A phenylalanine on one strand of a bacterial NADPH-dependent 7-cyano-7-deazaguanine reductase marks the site this 80-residue minibinder covers, a hydrophobic patch edged by loops. Every structure and every change in binding described here comes from computer prediction, with nothing measured at the bench.

The target sequence is: MKNNFPVFNKVTPSVLETMPYEYAGKDINVRIETGEFTCLCPWTGLPDFAYVVINYTPAKSVVEFKSLKLYLQSYRMVGMVHESVVNNILSDLVKTVKPKEMCVNMEFGIRGGLTATVSAEYYGKK

The starting binder is: DPEVRADGEALADFAVARLERLDLDDARRYLRLMRSDIRTVRERGAASAVNEEFALLFFDEAIARLRERGKDRLAELLED

The two are predicted to dock like this:
């Protein structure tokens, strides 16, 4: 059963958009949550669902919410292990938003009676 | 939602093609995983209608495709 997961689509970080953050010197925390996330199990090809939490401190830019939704949706037909998903989301958002810091936390649904929460963090240089 | 439908149909094609390559015992194991995943989504992922719509489309289309190919025993396992 190994090695036969589907590769239907690729993640599309190019859809991500930002807007200027106009309050330089005022650090805020932006917390974004959604249960609307799906990717595919790389072994079975069956859907994996997750609850996503993103926390970040903007520097010059904030992420545009509709583009973030489209970006997260681009995982729906992509086979990817949970740890890779979390790291890939963090990497793509850091590259696009260029925040002072960011944390991506995801709670994946049960697989064989287990629930997993995976977190990855970025701290920019000060 | 047409994108969700298209994705559900594509995944159903993949799942049925996989089921047809498996012997009956392995096909039954794969089907049990499919049923378990759908039930889990309904219990723990109920907060997202899009995830539920995708799962239900995938499930329904897989059943339909199995029946089209004369695999009624496998389709019945998914319906239970």
């Amino acid at each position: 059963m190994k090695n036969n997961f589907p590769v239907f689509n690729k993640v599309t970080p190019s859809v991500l958009e930002t807007m200027p953050y106009e309050y330089a010197g005022k650090d805020i925390n932006v917390r974004i949550e959604t249960g609307e996330f799906t990717c595919l199990c790389p072994w079975t090809g069956l859907p994996d669902f997750a609850y996503v939490v993103i926390n970040y401190t903007p520097a010059k830019s904030v992420v545009e919410f509709k583009s973030l939704k489209l970006y997260l949706q681009s995982y729906r037909m992509v086979g990817m292990v949970h740890e890779s998903v979390v790291n890939n989301i963090l990497s793509d958002l850091v590259k696009t938003v260029k925040p002072k810091e960011m944390c991506v936390n995801m709670e994946f649904g049960i697989r064989g009676g287990l629930t997993a929460t995976v977190s990855a963090e970025y701290y920019g240089k000060k | 939602d047409p994108e969700v439908r298209a994705d559900g149909e594509a995944l159903a094609d993949f799942a049925v093609a996989r089921l047809e390559r498996l012997d009956l015992d392995d096909a039954r194991r794969y089907l049990r995983l499919m049923r378990s995943d759908i039930r889990t989504v309904r219990e723990r992922g109920a907060a997202s209608a899009v995830n539920e719509e995708f799962a239900l489309l995938f499930f329904d289309e897989a059943i339909a495709r199995l029946r089209e190919r004369g695999k009624d025993r496998l389709a019945e396992l998914l319906e239970d």

That phenylalanine is the target's Phe49, and the binder meets it with Val41 from its second helix and Asn51 and Ala55 from its third. Binder residues Leu11, Met34, Phe54 and Phe58 gather around the target's nearby Leu46 and Pro47, while Asp7 and Asp37 form salt bridges with target Arg76 and Arg111. Each candidate is made from, and compared with, the current lead, which at first is this starting design.

The first candidate, R18L/F54H, is computed to be unfavorable. The binder's Arg18 normally hydrogen bonds to the backbone of target Trp43 and Thr44, which a leucine side chain cannot do. Its Phe54 lies against target Thr38, Pro47, Arg76 and Met77, where histidine would be smaller and more polar. Either mutation could be responsible, and the candidate cannot be placed reliably on the target.

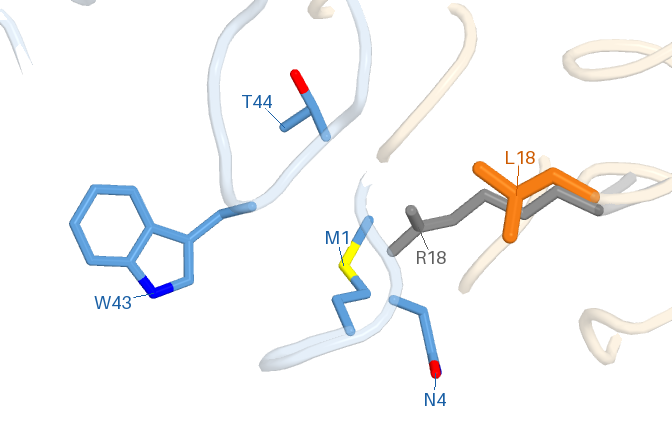
R18L overlaid on the earlier pose near target Trp43 and Thr44, with the old side chain gray, the new one orange and target residues blue. Only one of the repeated predictions is pictured each time, with dashes for its possible hydrogen bonds; some don't hold up in repeat predictions, and the text doesn't count them.

F14I/D37N/V41A brings a large predicted loss. In the current lead, Phe14 touches the target's Phe5, Pro6 and Phe8, Asp37 pairs with its Arg111, and Val41 rests on its Phe49. The mutations remove an aromatic ring, a charge and some hydrophobic bulk at once, and no trustworthy bound structure emerges to separate their effects.

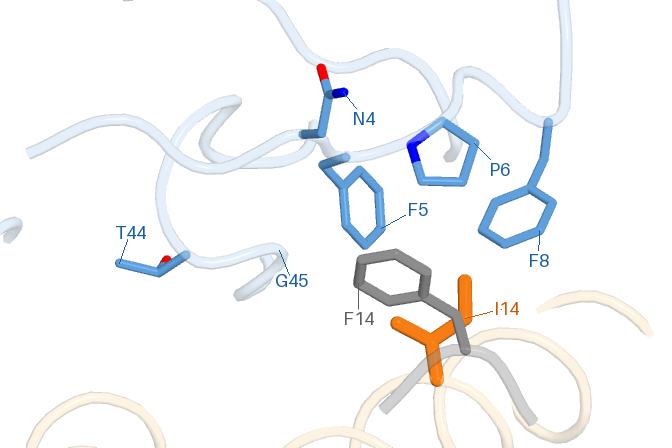
F14I beside target Phe5, Pro6 and Phe8.

With R44Q/F54T, predicted binding is reduced. The binder's Arg44 leans on target Ile110, and glutamine has a shorter reach. Threonine is probably too small to span the surface from target Thr38 to Met77 as the phenylalanine does. The new pose is uncertain, and although both candidates that replace binder Phe54 fare worse, neither changes it alone.

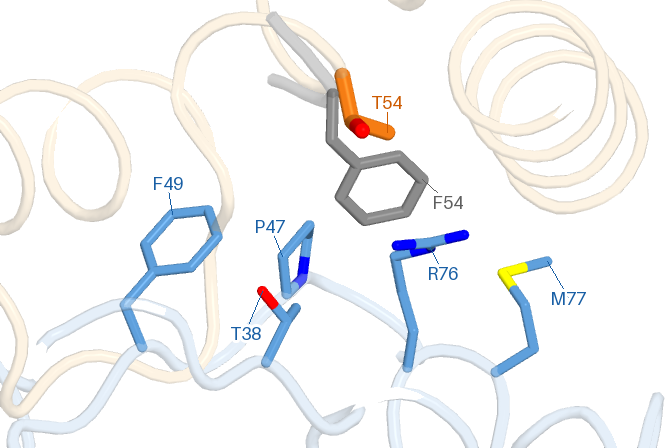
F54T overlaid on the earlier pose, among target Thr38, Pro47, Arg76 and Met77.

Y30V/L33D/T40F is predicted to be very harmful. The binder's Tyr30 hydrogen bonds to the backbone of target Thr44 and lies against Leu46, a double role that valine cannot fill. L33D puts a charge at the edge of that same patch, and T40F adds bulk by target Ile110. With no dependable pose, these remain possible explanations.

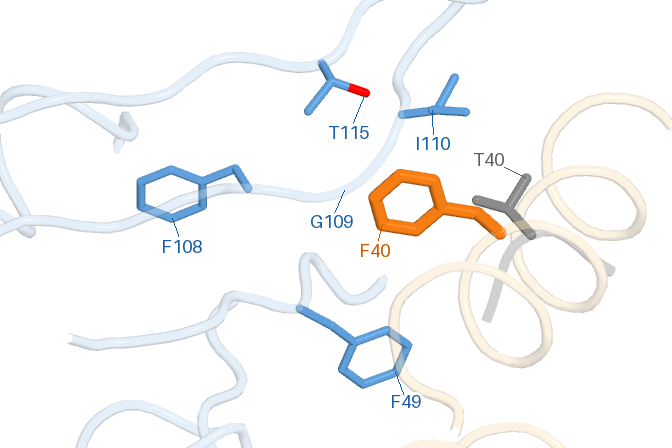
T40F overlaid on the earlier pose, near target Phe49, Gly109 and Ile110.

D7M/V41T/N51K is computed to be strongly unfavorable. Methionine cannot keep the salt bridge to target Arg76, and threonine brings a hydroxyl to a hydrophobic contact with target Phe49. Lysine replaces the compact amide of binder Asn51, which hydrogen bonds to target Thr38 and the Gly35 backbone. Any of these might matter, but where the new side chains would sit is unresolved.

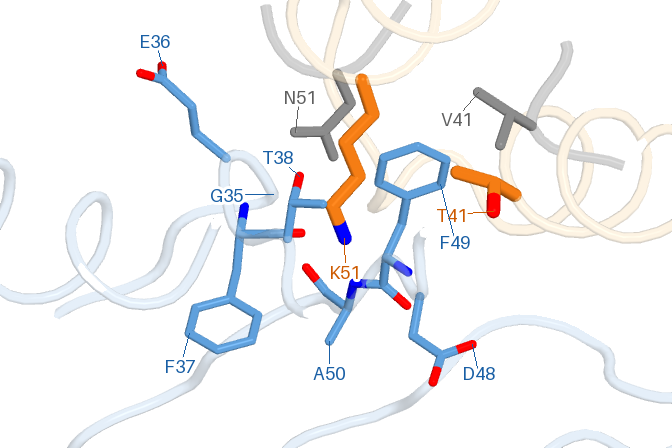
N51K and V41T overlaid on the earlier pose, with target Gly35, Thr38 and Phe49.

F14I on its own gives a large predicted loss. Isoleucine is still hydrophobic, but it is short and branches close to the backbone, so it may fail to reach across to the target as the ring does at Phe5, Pro6 and Phe8. The complex is too uncertain to confirm that. This mutation could account for the earlier F14I/D37N/V41A result, leaving the other two unjudged.

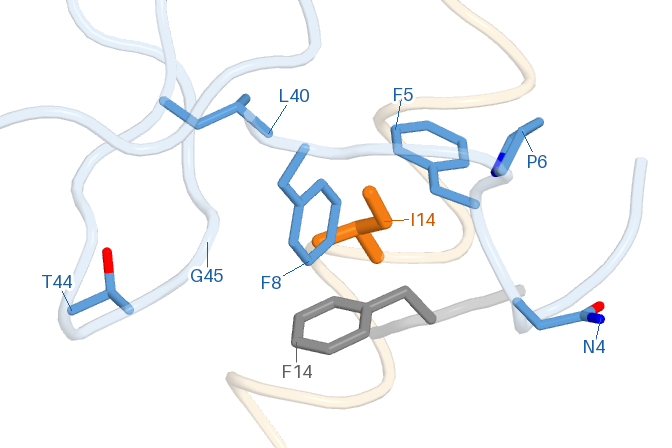
F14I with target Phe5, Pro6, Phe8 and Leu40.

D37Q/K71L is predicted to be helpful. Binder residue 37 gives up its salt bridge with target Arg111 and, as glutamine, settles against Pro47 and hydrogen bonds to its backbone. Unlike aspartate, glutamine can donate a hydrogen bond, which plausibly suits this strand. Binder Arg44 also lets go of target Ile110. Position 71 has no lasting target contact before or after, so D37Q is the likelier cause. Both mutations carry forward in what is now the current lead.

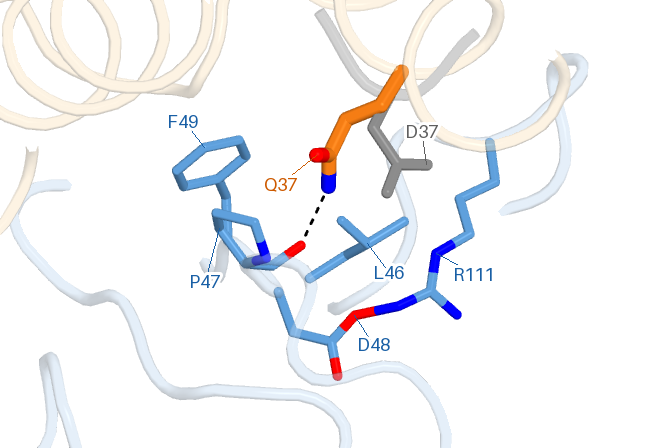
D37Q near target Pro47, Phe49 and Arg111.

For L33I/Q37D/S48D, predicted binding is sharply reduced. The binder adopts a different pose: Ile33 meets target Glu36 and Phe49, and the restored Asp37 pairs with target Arg76. Binder Ser48 had hydrogen bonded to the backbone of target Gly35 and touched Glu36, whereas Asp48 only grazes target Asn4. Repulsion from Glu36 and the loss of two backbone hydrogen bonds may together disfavor the original arrangement.

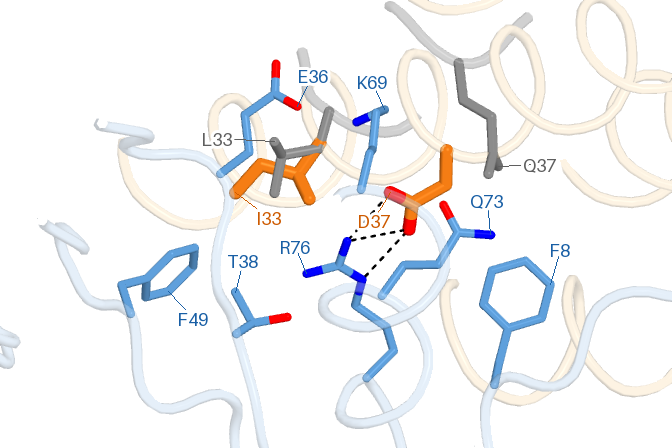
Q37D and L33I, with the old binder laid onto the new pose, near target Phe8, Glu36, Phe49, Gln73 and Arg76.

L33A/T40F/S48E comes out as a predicted loss. The binder's new Phe40 does gain contact with target Phe49 and Gly109, while Ala33 stays marginal. Glu48, however, has no steady partner where serine held the target's Gly35 backbone. This again suggests that an acid is a poor fit near target Glu36, though the accompanying mutations leave room for doubt.

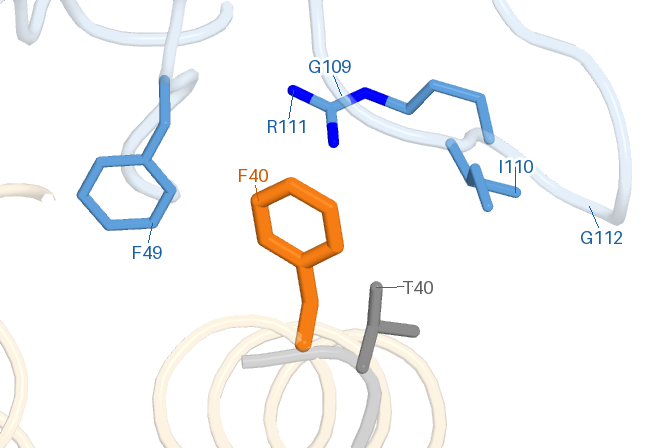
T40F beside target Phe49, Gly109 and Ile110.

A47M is computed to be favorable. Alanine in this binder loop touches only target Gly35. Methionine keeps that contact and extends to Phe49 and Ala50, so its flexible, nonpolar chain appears to cover hydrophobic surface that alanine cannot reach. As a single mutation it earns the credit, and it joins the current lead.

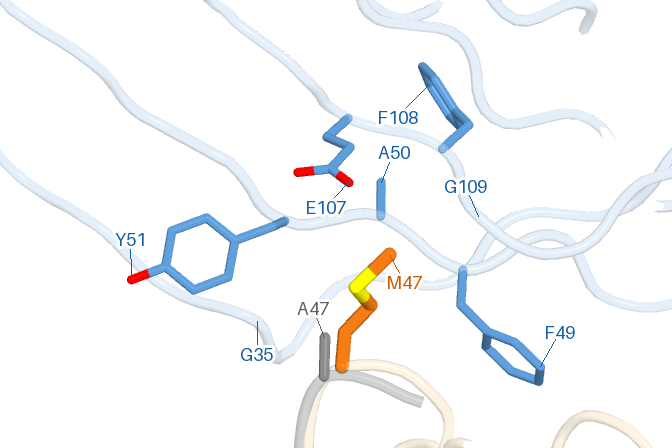
A47M with target Gly35, Phe49 and Ala50.

R69K leaves predicted binding essentially unchanged. This position on the binder's third helix makes no persistent contact with the target as either arginine or lysine, and the positive charge is preserved. The current lead keeps Arg69.

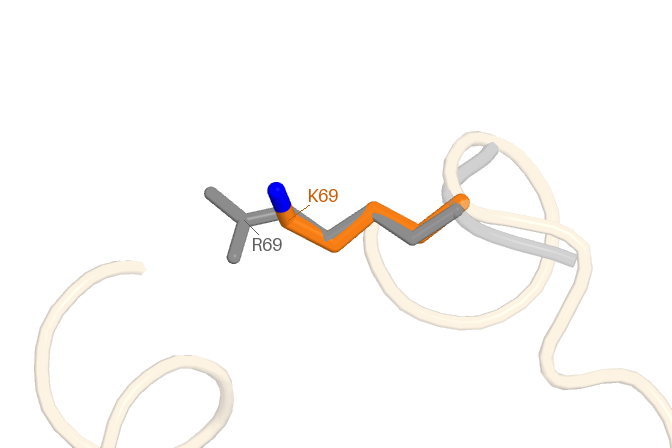
R69K, with no target residue close enough to be drawn.

A55I is predicted to be markedly harmful. Binder residue 55 contacts target Phe49 either way, but the interface shifts elsewhere. Binder Arg18 and Tyr30 both lose their hydrogen bonds to the target's Thr44 backbone, and binder Leu11 leaves target Phe8. New contacts, including a hydrogen bond from binder Ser36 to the target's Ile110 backbone, do not compensate. The larger side chain probably acts as a wedge where alanine lets the helix sit close.

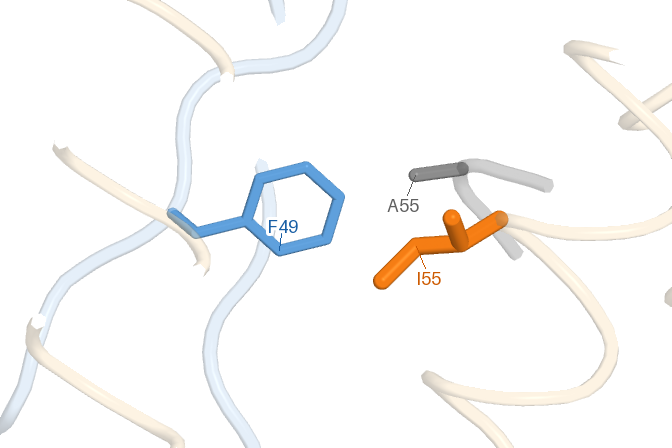
A55I facing target Phe49.

A large predicted loss follows from R18Q/N51L. The binder's Gln18 no longer reaches the backbone of target Trp43 and Thr44. Leu51 still touches target Thr38 and Phe49, but lacks asparagine's hydrogen bonds to Thr38 and the Gly35 and Phe37 backbone. Binder Ser48 loses its hold on Gly35 too. Polar anchors disappear from two target loops together, so neither mutation can be singled out.

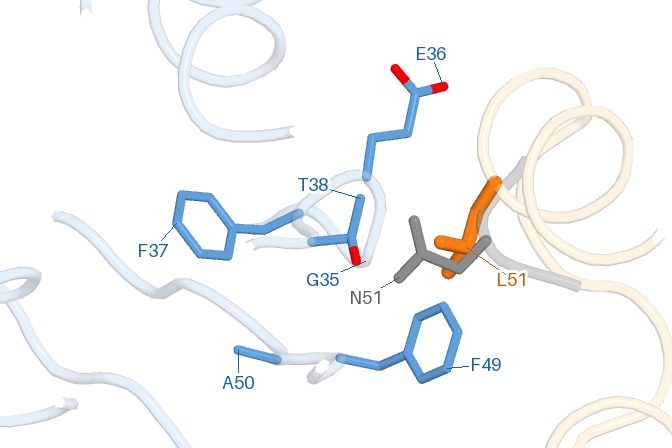
N51L among target Gly35, Phe37, Thr38 and Phe49.

N51Y alone is computed to be highly unfavorable. The binder's asparagine fits beside target Phe49 while bonding to Gly35, Phe37 and Thr38, using an amide that both donates and accepts hydrogen bonds. Tyrosine is much larger and holds its polar group farther out. It likely cannot reproduce that network, although there is no reliable pose to inspect.

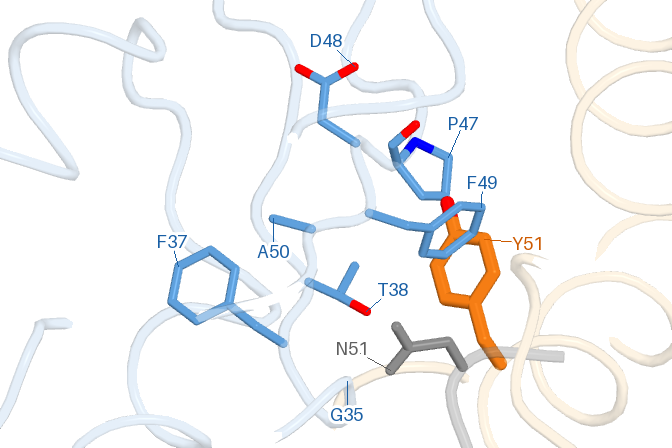
N51Y overlaid on the earlier pose, near target Gly35, Phe37, Thr38 and Phe49.

With F14R/D25A/D80Q, predicted binding is improved. Binder residue 14 trades packing against target Pro6 and Phe8 for a hydrogen bond to the Met77 backbone. Along the same helix, Asp7 gains packing against target Arg76, and Leu11 parts from target Phe8. An aromatic ring is therefore dispensable here, and arginine may offer a reach that isoleucine lacks. Binder positions 25 and 80 make no steady contact, but removing their negative charges could also contribute. All three mutations enter the current lead.

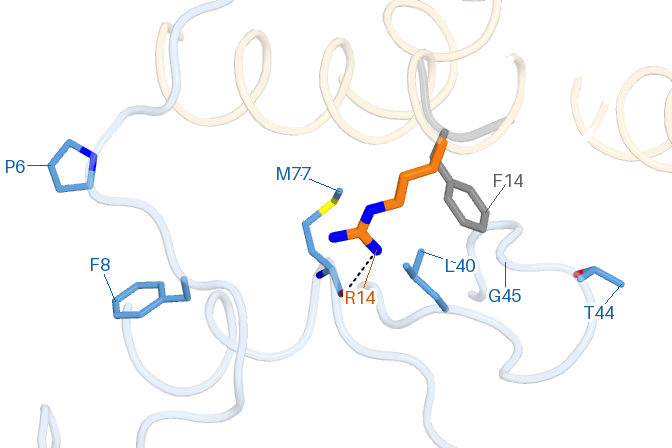
F14R with target Pro6, Phe8 and Met77.

L11Y produces a steep predicted loss. The binder's leucine nestles among target Leu40, Pro47 and Met77. Tyrosine keeps those partners, adds Leu46, and hydrogen bonds to the backbone of Cys39, Leu40 and Arg76. Meanwhile, binder Tyr30 and Met34 lose target Leu46, and binder Val41 loses target Phe49. The bigger ring seems to gain its local contacts at the expense of the second helix, and Leu11 stays.

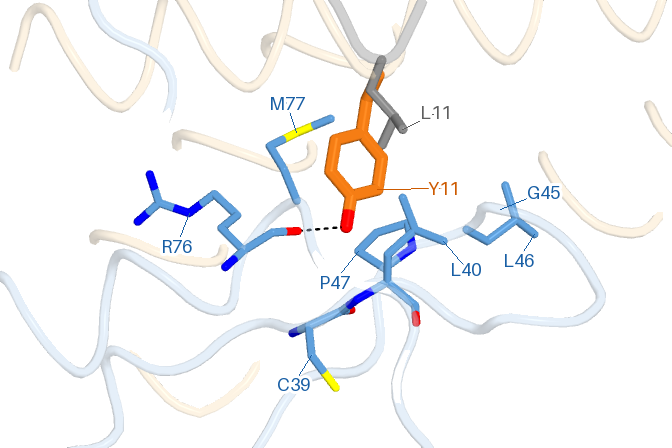
L11Y among target Cys39, Leu40, Pro47, Arg76 and Met77.

The best design overall carries F14R/D25A/D37Q/A47M/K71L/D80Q. Its predicted binding is greatly improved over the start, and its interface is modelled with confidence.

Its sequence is: DPEVRADGEALADRAVARLERLDLADARRYLRLMRSQIRTVRERGAMSAVNEEFALLFFDEAIARLRERGLDRLAELLEQ

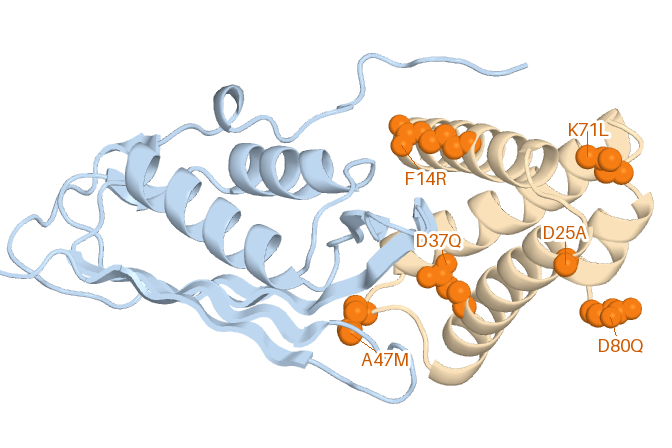
The whole final complex, with the target pale blue, the binder pale orange and side chains that differ from the start as orange spheres.

The predictions favor a binder that covers the target's Leu46, Pro47 and Phe49 with closely fitted hydrophobic side chains. On the binder, Leu11, Met34, Phe54 and Phe58 cover the first two, while Val41, Met47 and Ala55 surround Phe49. Extra size is welcome at loop position 47, where methionine finds more surface. Within the helices, leucine at 11 and a small alanine at 55 are preferred to the larger residues tried.

Around that core, they favor polar side chains that reach the target's backbone: binder Arg14 to Met77, Arg18 to Trp43 and Thr44, Tyr30 to Thr44, Gln37 to Pro47, Ser48 to Gly35, and Asn51 to Gly35 and Phe37. The compact amide at 51 has support from a single mutation, while the case for the others rests on contacts and combined changes. The things to avoid are isoleucine at binder position 14, added bulk at 11, 51 or 55, and probably an acid at 48. On this target, a new contact is predicted to be worth little if it unseats those already in place.